# Sequence changes in a minibinder against a DUF3861 family protein

Target, a DUF3861 family protein from Alphaproteobacteria: MPSHYTITIQPNDGSGTRTGVAPLTFEIVNHDDLFAILSRIEANAAVPPAEAAEFVFGLKLFLEVLIRHRKNALFAELWSPMSDFVKRLKALGPRAPAYWRTQYCQS

Starting binder and first template: EPEIILEYPKGKKAEGEKAVAALRARAKELGLDVDIEPVAVKNQTAEEFAEDVKIAQEALNSKNVTVVNPFFN

Co-folded model of the target and the binder:
Amino acid sequence: MPSHYTITIQPNDGSGTRTGVAPLTFEIVNHDDLFAILSRIEANAAVPPAEAAEFVFGLKLFLEVLIRHRKNALFAELWSPMSDFVKRLKALGPRAPAYWRTQYCQS
Amino acid sequence: EPEIILEYPKGKKAEGEKAVAALRARAKELGLDVDIEPVAVKNQTAEEFAEDVKIAQEALNSKNVTVVNPFFN
């Protein structure tokens, strides 16, 4: 039951207004439901809420590439530390205290 | 496309390969077309390895194998 997505990156001017630069659009397949994982990360507060989508989509897109190229010498050494990182991420659990939340809001 | 990626402790390649061979034999017995491959990791305990093998076995036995790897719950 892999999930399929269309991803579009649209350049903008920093205020949210589209530039005249053409977007990049590409198709991906992911082993996971990315929105379900996003909900888990929002709940466990691993990062500030404003960064959750950036973190989850960046992480999962990279991990699918890592899985596909795990036998290539460039990628092979990353498997173990990324596996450890994901294990620690999952261990945070839902509604973990978010000590960074106060610092993030003040900055 | 269904695949199982089985982590095993670095330095215990023979154990990892044996576990993968057993999983492949089980998949064949069940008539499943599943890619099953080992990957060495530095920080896995024997208990974690055994649990990963159990999860893979349960996925095969339920015939509910989409992907089994450390980046999926």

All structures and binding outcomes here are computed predictions, not measurements.

## Trial 1: Ile5→Trp + Phe71→Ser

Ile5, on the binder's first strand, rests against target Arg70 and Trp79. Binder loop residue Phe71 contacts target Leu63, Leu66, Ile67, Trp79, Met82, Ser83 and Val86, and its backbone hydrogen-bonds to Lys60. The variant ranks worse and cannot be placed reliably. Serine probably leaves a largely hydrophobic patch uncovered, although the bulky tryptophan may also contribute.

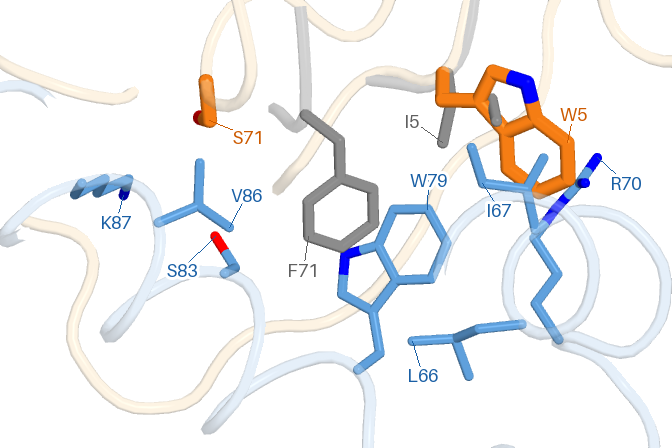
Phe71→Ser + Ile5→Trp overlaid on the template's pose, with old side chains gray, new ones orange and target residues, including Ile67, Arg70 and Trp79, blue. The close-ups each come from a single predicted structure, whose polar contacts are dashed; a bond that most other predictions lack is treated as absent in the text.

## Trial 2: Asn73→Trp

The binder's last residue, Asn73, only grazes target Arg40 and Lys90. With tryptophan, the design ranks better and becomes the template. Trp73 lies against target Asp32, Ile37, Arg40, Lys60, Val86, Leu89 and Lys90, with a backbone hydrogen bond to Asp32, while binder Phe72 gains contact with target His31 and Ile67. The broad indole ring likely suits this mix of aliphatic residues and long lysine and arginine stems.

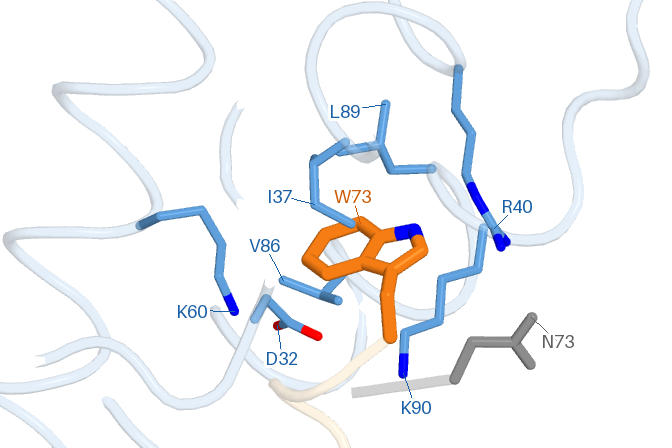
Asn73→Trp among target residues including Ile37, Arg40, Val86 and Leu89.

## Trial 3: Pro2→Thr

Pro2, in the binder's N-terminal loop, makes no consistent target contact. The ranking is essentially unchanged, and the template stays. Threonine also finds no stable partner, which may explain the indifference.

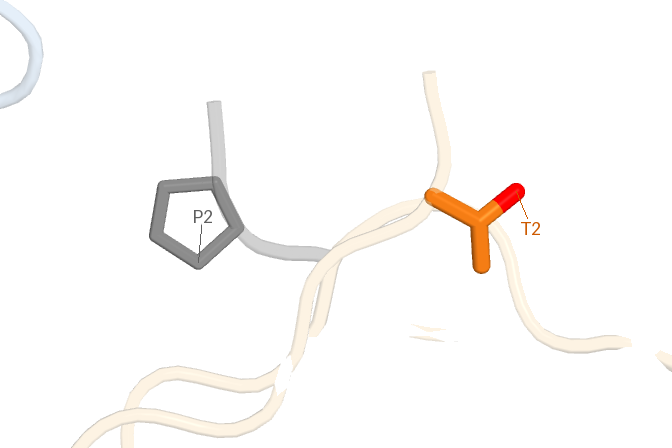
Pro2→Thr, with the old binder overlaid on the new pose and no target residue near enough to draw.

## Trial 4: Glu7→Met

On the binder's first strand, Glu7 hydrogen-bonds to target Trp79 and Ser83 and forms a salt bridge with Lys87. By the model, the variant is far less likely to bind, and no dependable pose emerges. Methionine cannot reproduce these polar interactions, which probably help position the strand.

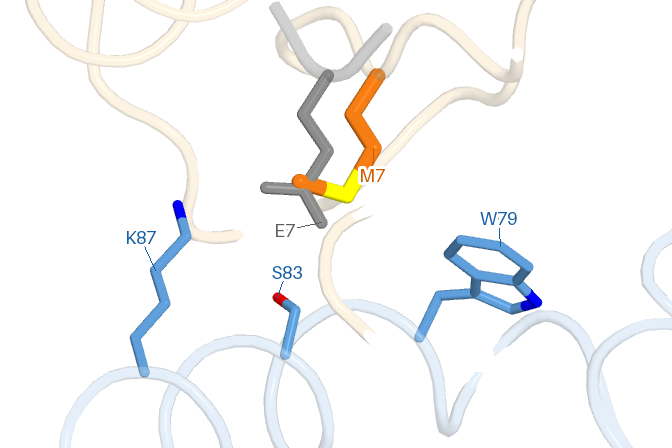
Glu7→Met beside target Trp79, Ser83 and Lys87.

## Trial 5: Glu7→Asp + Glu37→Trp

Binder Glu7 engages target Trp79, Ser83 and Lys87, while Glu37, on the second strand, forms salt bridges with target Arg70 and Lys71. The pair underperforms in silico, leaving the binding geometry uncertain. Shortening one acid, removing the other, or both could be responsible.

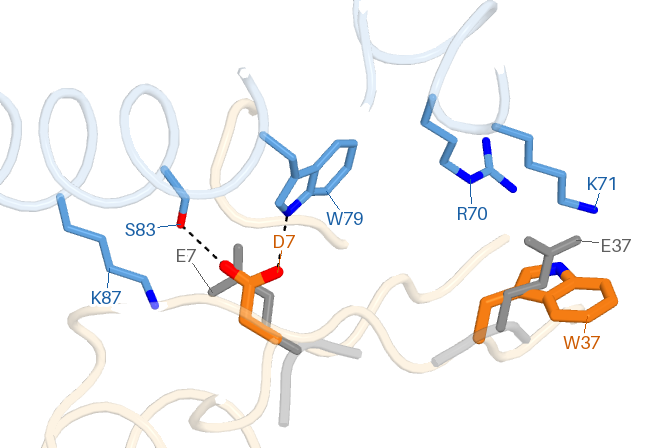
Glu7→Asp + Glu37→Trp with target Arg70, Lys71, Trp79, Ser83 and Lys87.

## Trial 6: Val41→Leu + Phe71→Ala

Val41, on the binder's second strand, brushes target Trp79 and Ser80, and binder Phe71 covers the hydrophobic helical patch. This combination ranks worse, with no trustworthy pose. Loss of the aromatic ring is a plausible cause, as in trial 1, but neither trial isolates it.

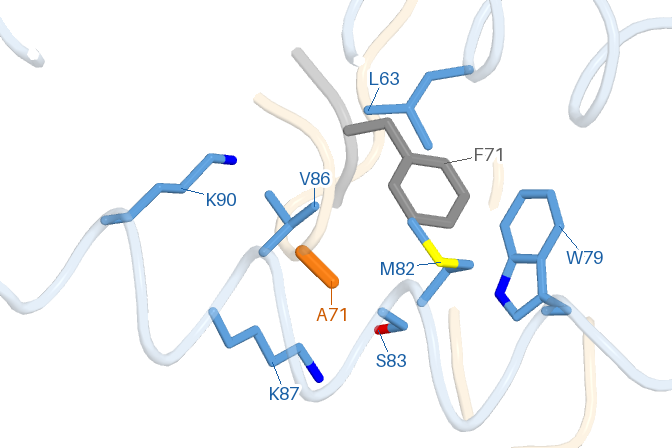
Phe71→Ala overlaid on the template's pose, near target Leu63, Trp79, Met82 and Val86.

## Trial 7: Glu7→Gln

This change removes the charge through which binder Glu7 pairs with target Lys87, next to its bonds with Trp79 and Ser83. The variant ranks about level with the template, which is retained. Gln7 keeps both hydrogen bonds, and binder Glu48 takes over the salt bridge. Set against methionine, this suggests that hydrogen bonding matters more than charge here.

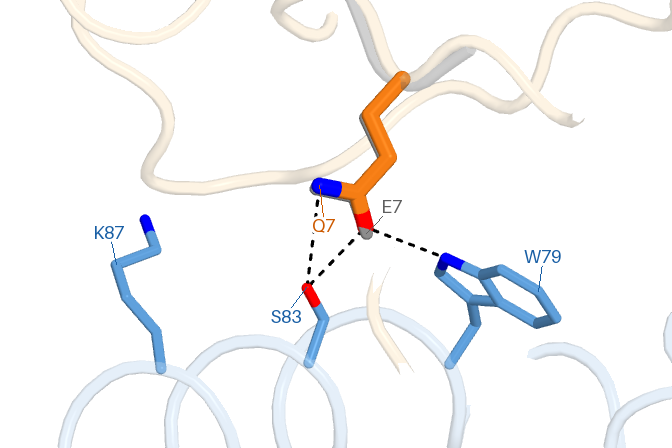
Glu7→Gln beside target Trp79, Ser83 and Lys87.

## Trial 8: Glu1→Phe + Lys42→Arg

Of these binder loop residues, Glu1 has no regular partner and Lys42 bonds through its backbone to target Ser80. Predicted binding is about the same, so neither change is kept. Arg42 preserves the bond, as expected of a backbone interaction. Phe1 reaches target His31 and Ile67, and the contacts do not explain why this brings no gain.

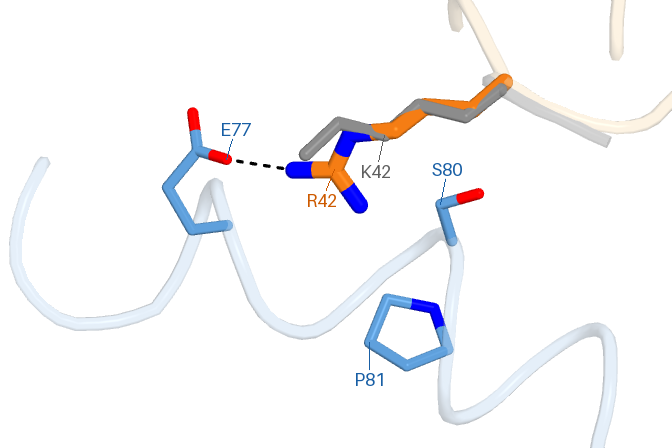
Lys42→Arg near target Glu77, Ser80 and Pro81.

## Trial 9: Val41→Ile + Asp52→Asn

Binder Val41 skims target Trp79 and Ser80, and Asp52, on the binder's second helix, scarcely reaches target Lys87. The ranking holds steady, as does the template. Ile41 leans on target Ser80, while Asn52 has no lasting contact. Target Lys87 switches from binder Glu7 to Glu48, and binder Asn43 loses its hydrogen bond to target Asp84, so gains and losses may cancel.

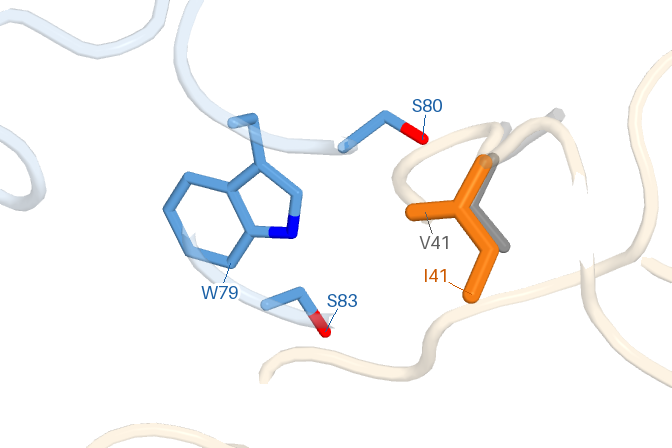
Val41→Ile beside target Trp79, Ser80 and Ser83.

## Trial 10: Glu37→Arg

Binder Glu37 pairs with target Arg70 and Lys71. Reversing its charge makes the design less likely to bind, by the model, and no clear pose results. Arginine presumably replaces attraction with repulsion, consistent with a preference for an acid here.

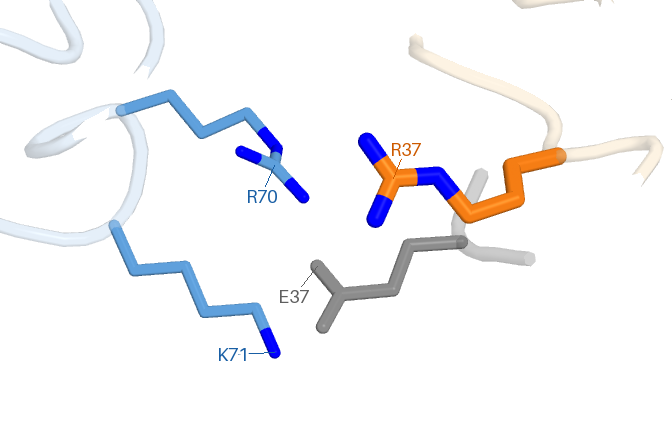
Glu37→Arg with target Arg70 and Lys71.

## Trial 11: Glu7→Ala + Phe71→His

Binder Glu7 and Phe71 both meet target Trp79 and Ser83, one through hydrogen bonds and the other through packing. The double change ranks far worse and yields no reliable placement. Alanine cannot make the side-chain bonds, and histidine is probably too small and polar for the hydrophobic patch, but their effects cannot be separated.

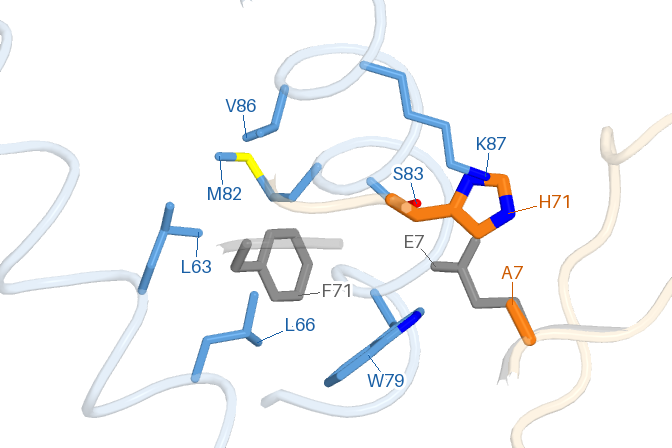
Phe71→His + Glu7→Ala overlaid on the template's pose, near target Leu63, Trp79, Ser83 and Lys87.

## Trial 12: Glu1→Gln + Phe72→Pro

Binder Glu1 lacks a steady contact. Phe72, in the C-terminal loop, touches target His31, Glu64 and Ile67 and bonds through its backbone to Lys90. The variant performs comparably in silico and is not adopted. Gln1 stays unengaged, and Pro72 keeps only the His31 contact and the backbone bond, while binder Asn43 gains packing against target Asp84. The phenyl ring thus appears dispensable.

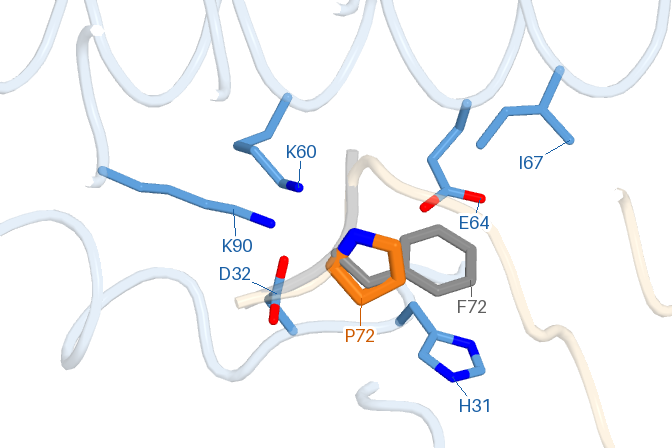
Phe72→Pro near target His31, Glu64, Ile67 and Lys90.

## Trial 13: Val41→Gln + Phe72→Tyr

Binder Val41 makes marginal contact with target Trp79 and Ser80, and binder Phe72 lies along target His31, Glu64 and Ile67. This variant ranks far better and becomes the template. Gln41 fits against target Ser80 and Ser83 and hydrogen-bonds to Ser83, Asp84 and the Ser80 backbone. Tyr72 retains the earlier contacts and adds a hydrogen bond to target His31. Both seem to satisfy polar groups that the nonpolar side chains could not, though neither can be credited alone.

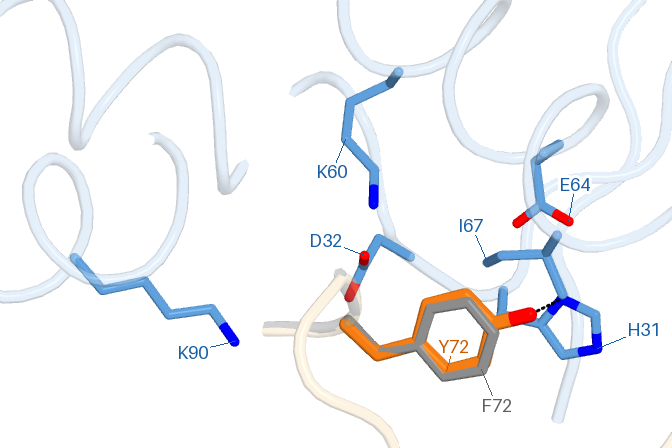
Phe72→Tyr near target His31, Glu64, Ile67 and Lys90.

## Trial 14: Glu7→Asp + Trp73→Ile

Binder Glu7 bonds to target Trp79, Ser83 and Lys87, while binder Trp73 covers the site around target Ile37 and Leu89. In silico, the variant underperforms by a wide margin. Asp7 keeps the hydrogen bonds but cedes the salt bridge to binder Glu48. Ile73 makes backbone bonds to target Asp32 and Arg40, yet its packing shrinks to Ile37, Val86 and Lys90. Binder Tyr72 gains contact with target Asp32 but loses its His31 bond and Ile67 contact. A less well seated tail likely contributes.

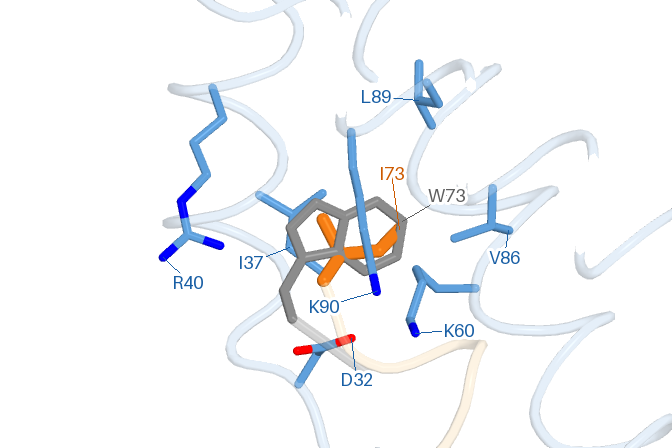
Trp73→Ile among target Asp32, Ile37, Arg40, Val86 and Leu89.

## Trial 15: Val39→Lys + Trp73→Ile

Val39, on the binder's second strand, touches target Trp79, and binder Trp73 occupies the site by target Ile37 and Leu89. The result ranks worse. Lys39 keeps its Trp79 contact and bonds to the backbone of target Arg70, while binder Ile73, Tyr72 and Glu48 behave as in trial 14. The shared isoleucine is the likeliest cause, and the larger drop there may reflect a cost of Asp7 or some compensation by Lys39.

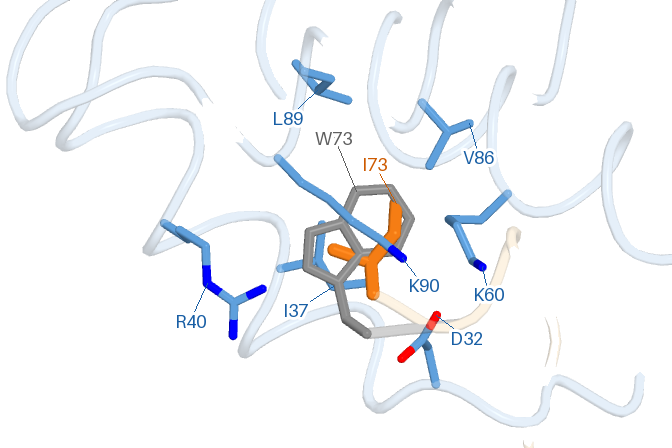
Trp73→Ile with target Ile37, Lys60, Val86, Leu89 and Lys90.

## Trial 16: Ala40→Ser + Pro70→Thr

Ala40, on the binder's second strand, hardly reaches target Trp79 and Ser80. Binder loop residue Pro70 contacts target Trp79 and Ser83, with a backbone bond to Lys90. The pair outperforms the template in silico and is carried forward. Ser40 remains peripheral, Thr70 loses only the Trp79 contact, and binder Glu48 gains a salt bridge to target Lys87. That bridge or a freer loop may help, but the local contacts do not explain the gain.

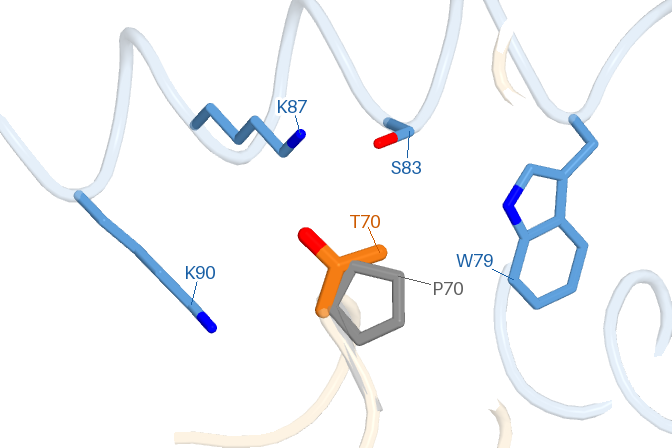
Pro70→Thr beside target Trp79, Ser83, Lys87 and Lys90.

## Ala40→Ser + Val41→Gln + Pro70→Thr + Phe72→Tyr + Asn73→Trp

The best design overall carries these changes, ranks far better than the start and has a confidently predicted interface.

Final sequence: EPEIILEYPKGKKAEGEKAVAALRARAKELGLDVDIEPVSQKNQTAEEFAEDVKIAQEALNSKNVTVVNTFYW

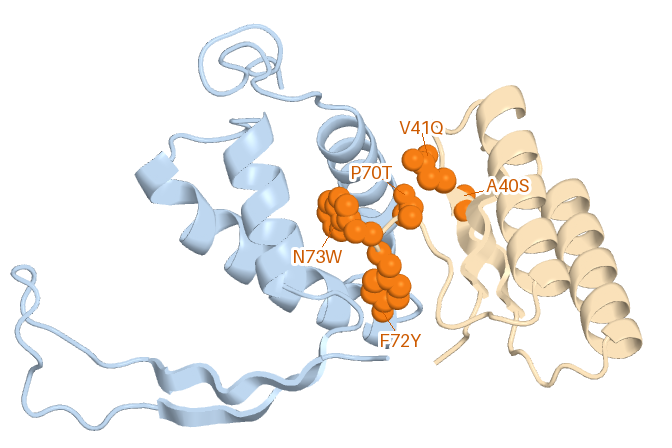
The final complex, with the target pale blue, the binder pale orange and side chains that differ from the start as orange spheres.

The predictions favor a binder tail with two large aromatic anchors: Phe71 on the hydrophobic patch around target Leu63, Trp79 and Met82, and Trp73 by target Ile37 and Leu89. Between them, position 72 is more tolerant, and tyrosine there hydrogen-bonds to target His31 and Glu64 in the final model.

On the binder's strands, they favor glutamate or glutamine at position 7 for target Trp79 and Ser83, and an acid at 37 facing target Arg70 and Lys71. Glutamine at 41, tested only together with Tyr72, supplies bonds to target Ser83 and Asp84, while binder Ile5 and Val39 rest on target Trp79. The changes to avoid are a nonpolar residue at 7, a positive charge at 37 and, judging from paired changes, smaller or more polar replacements for Phe71 and a smaller one for Trp73.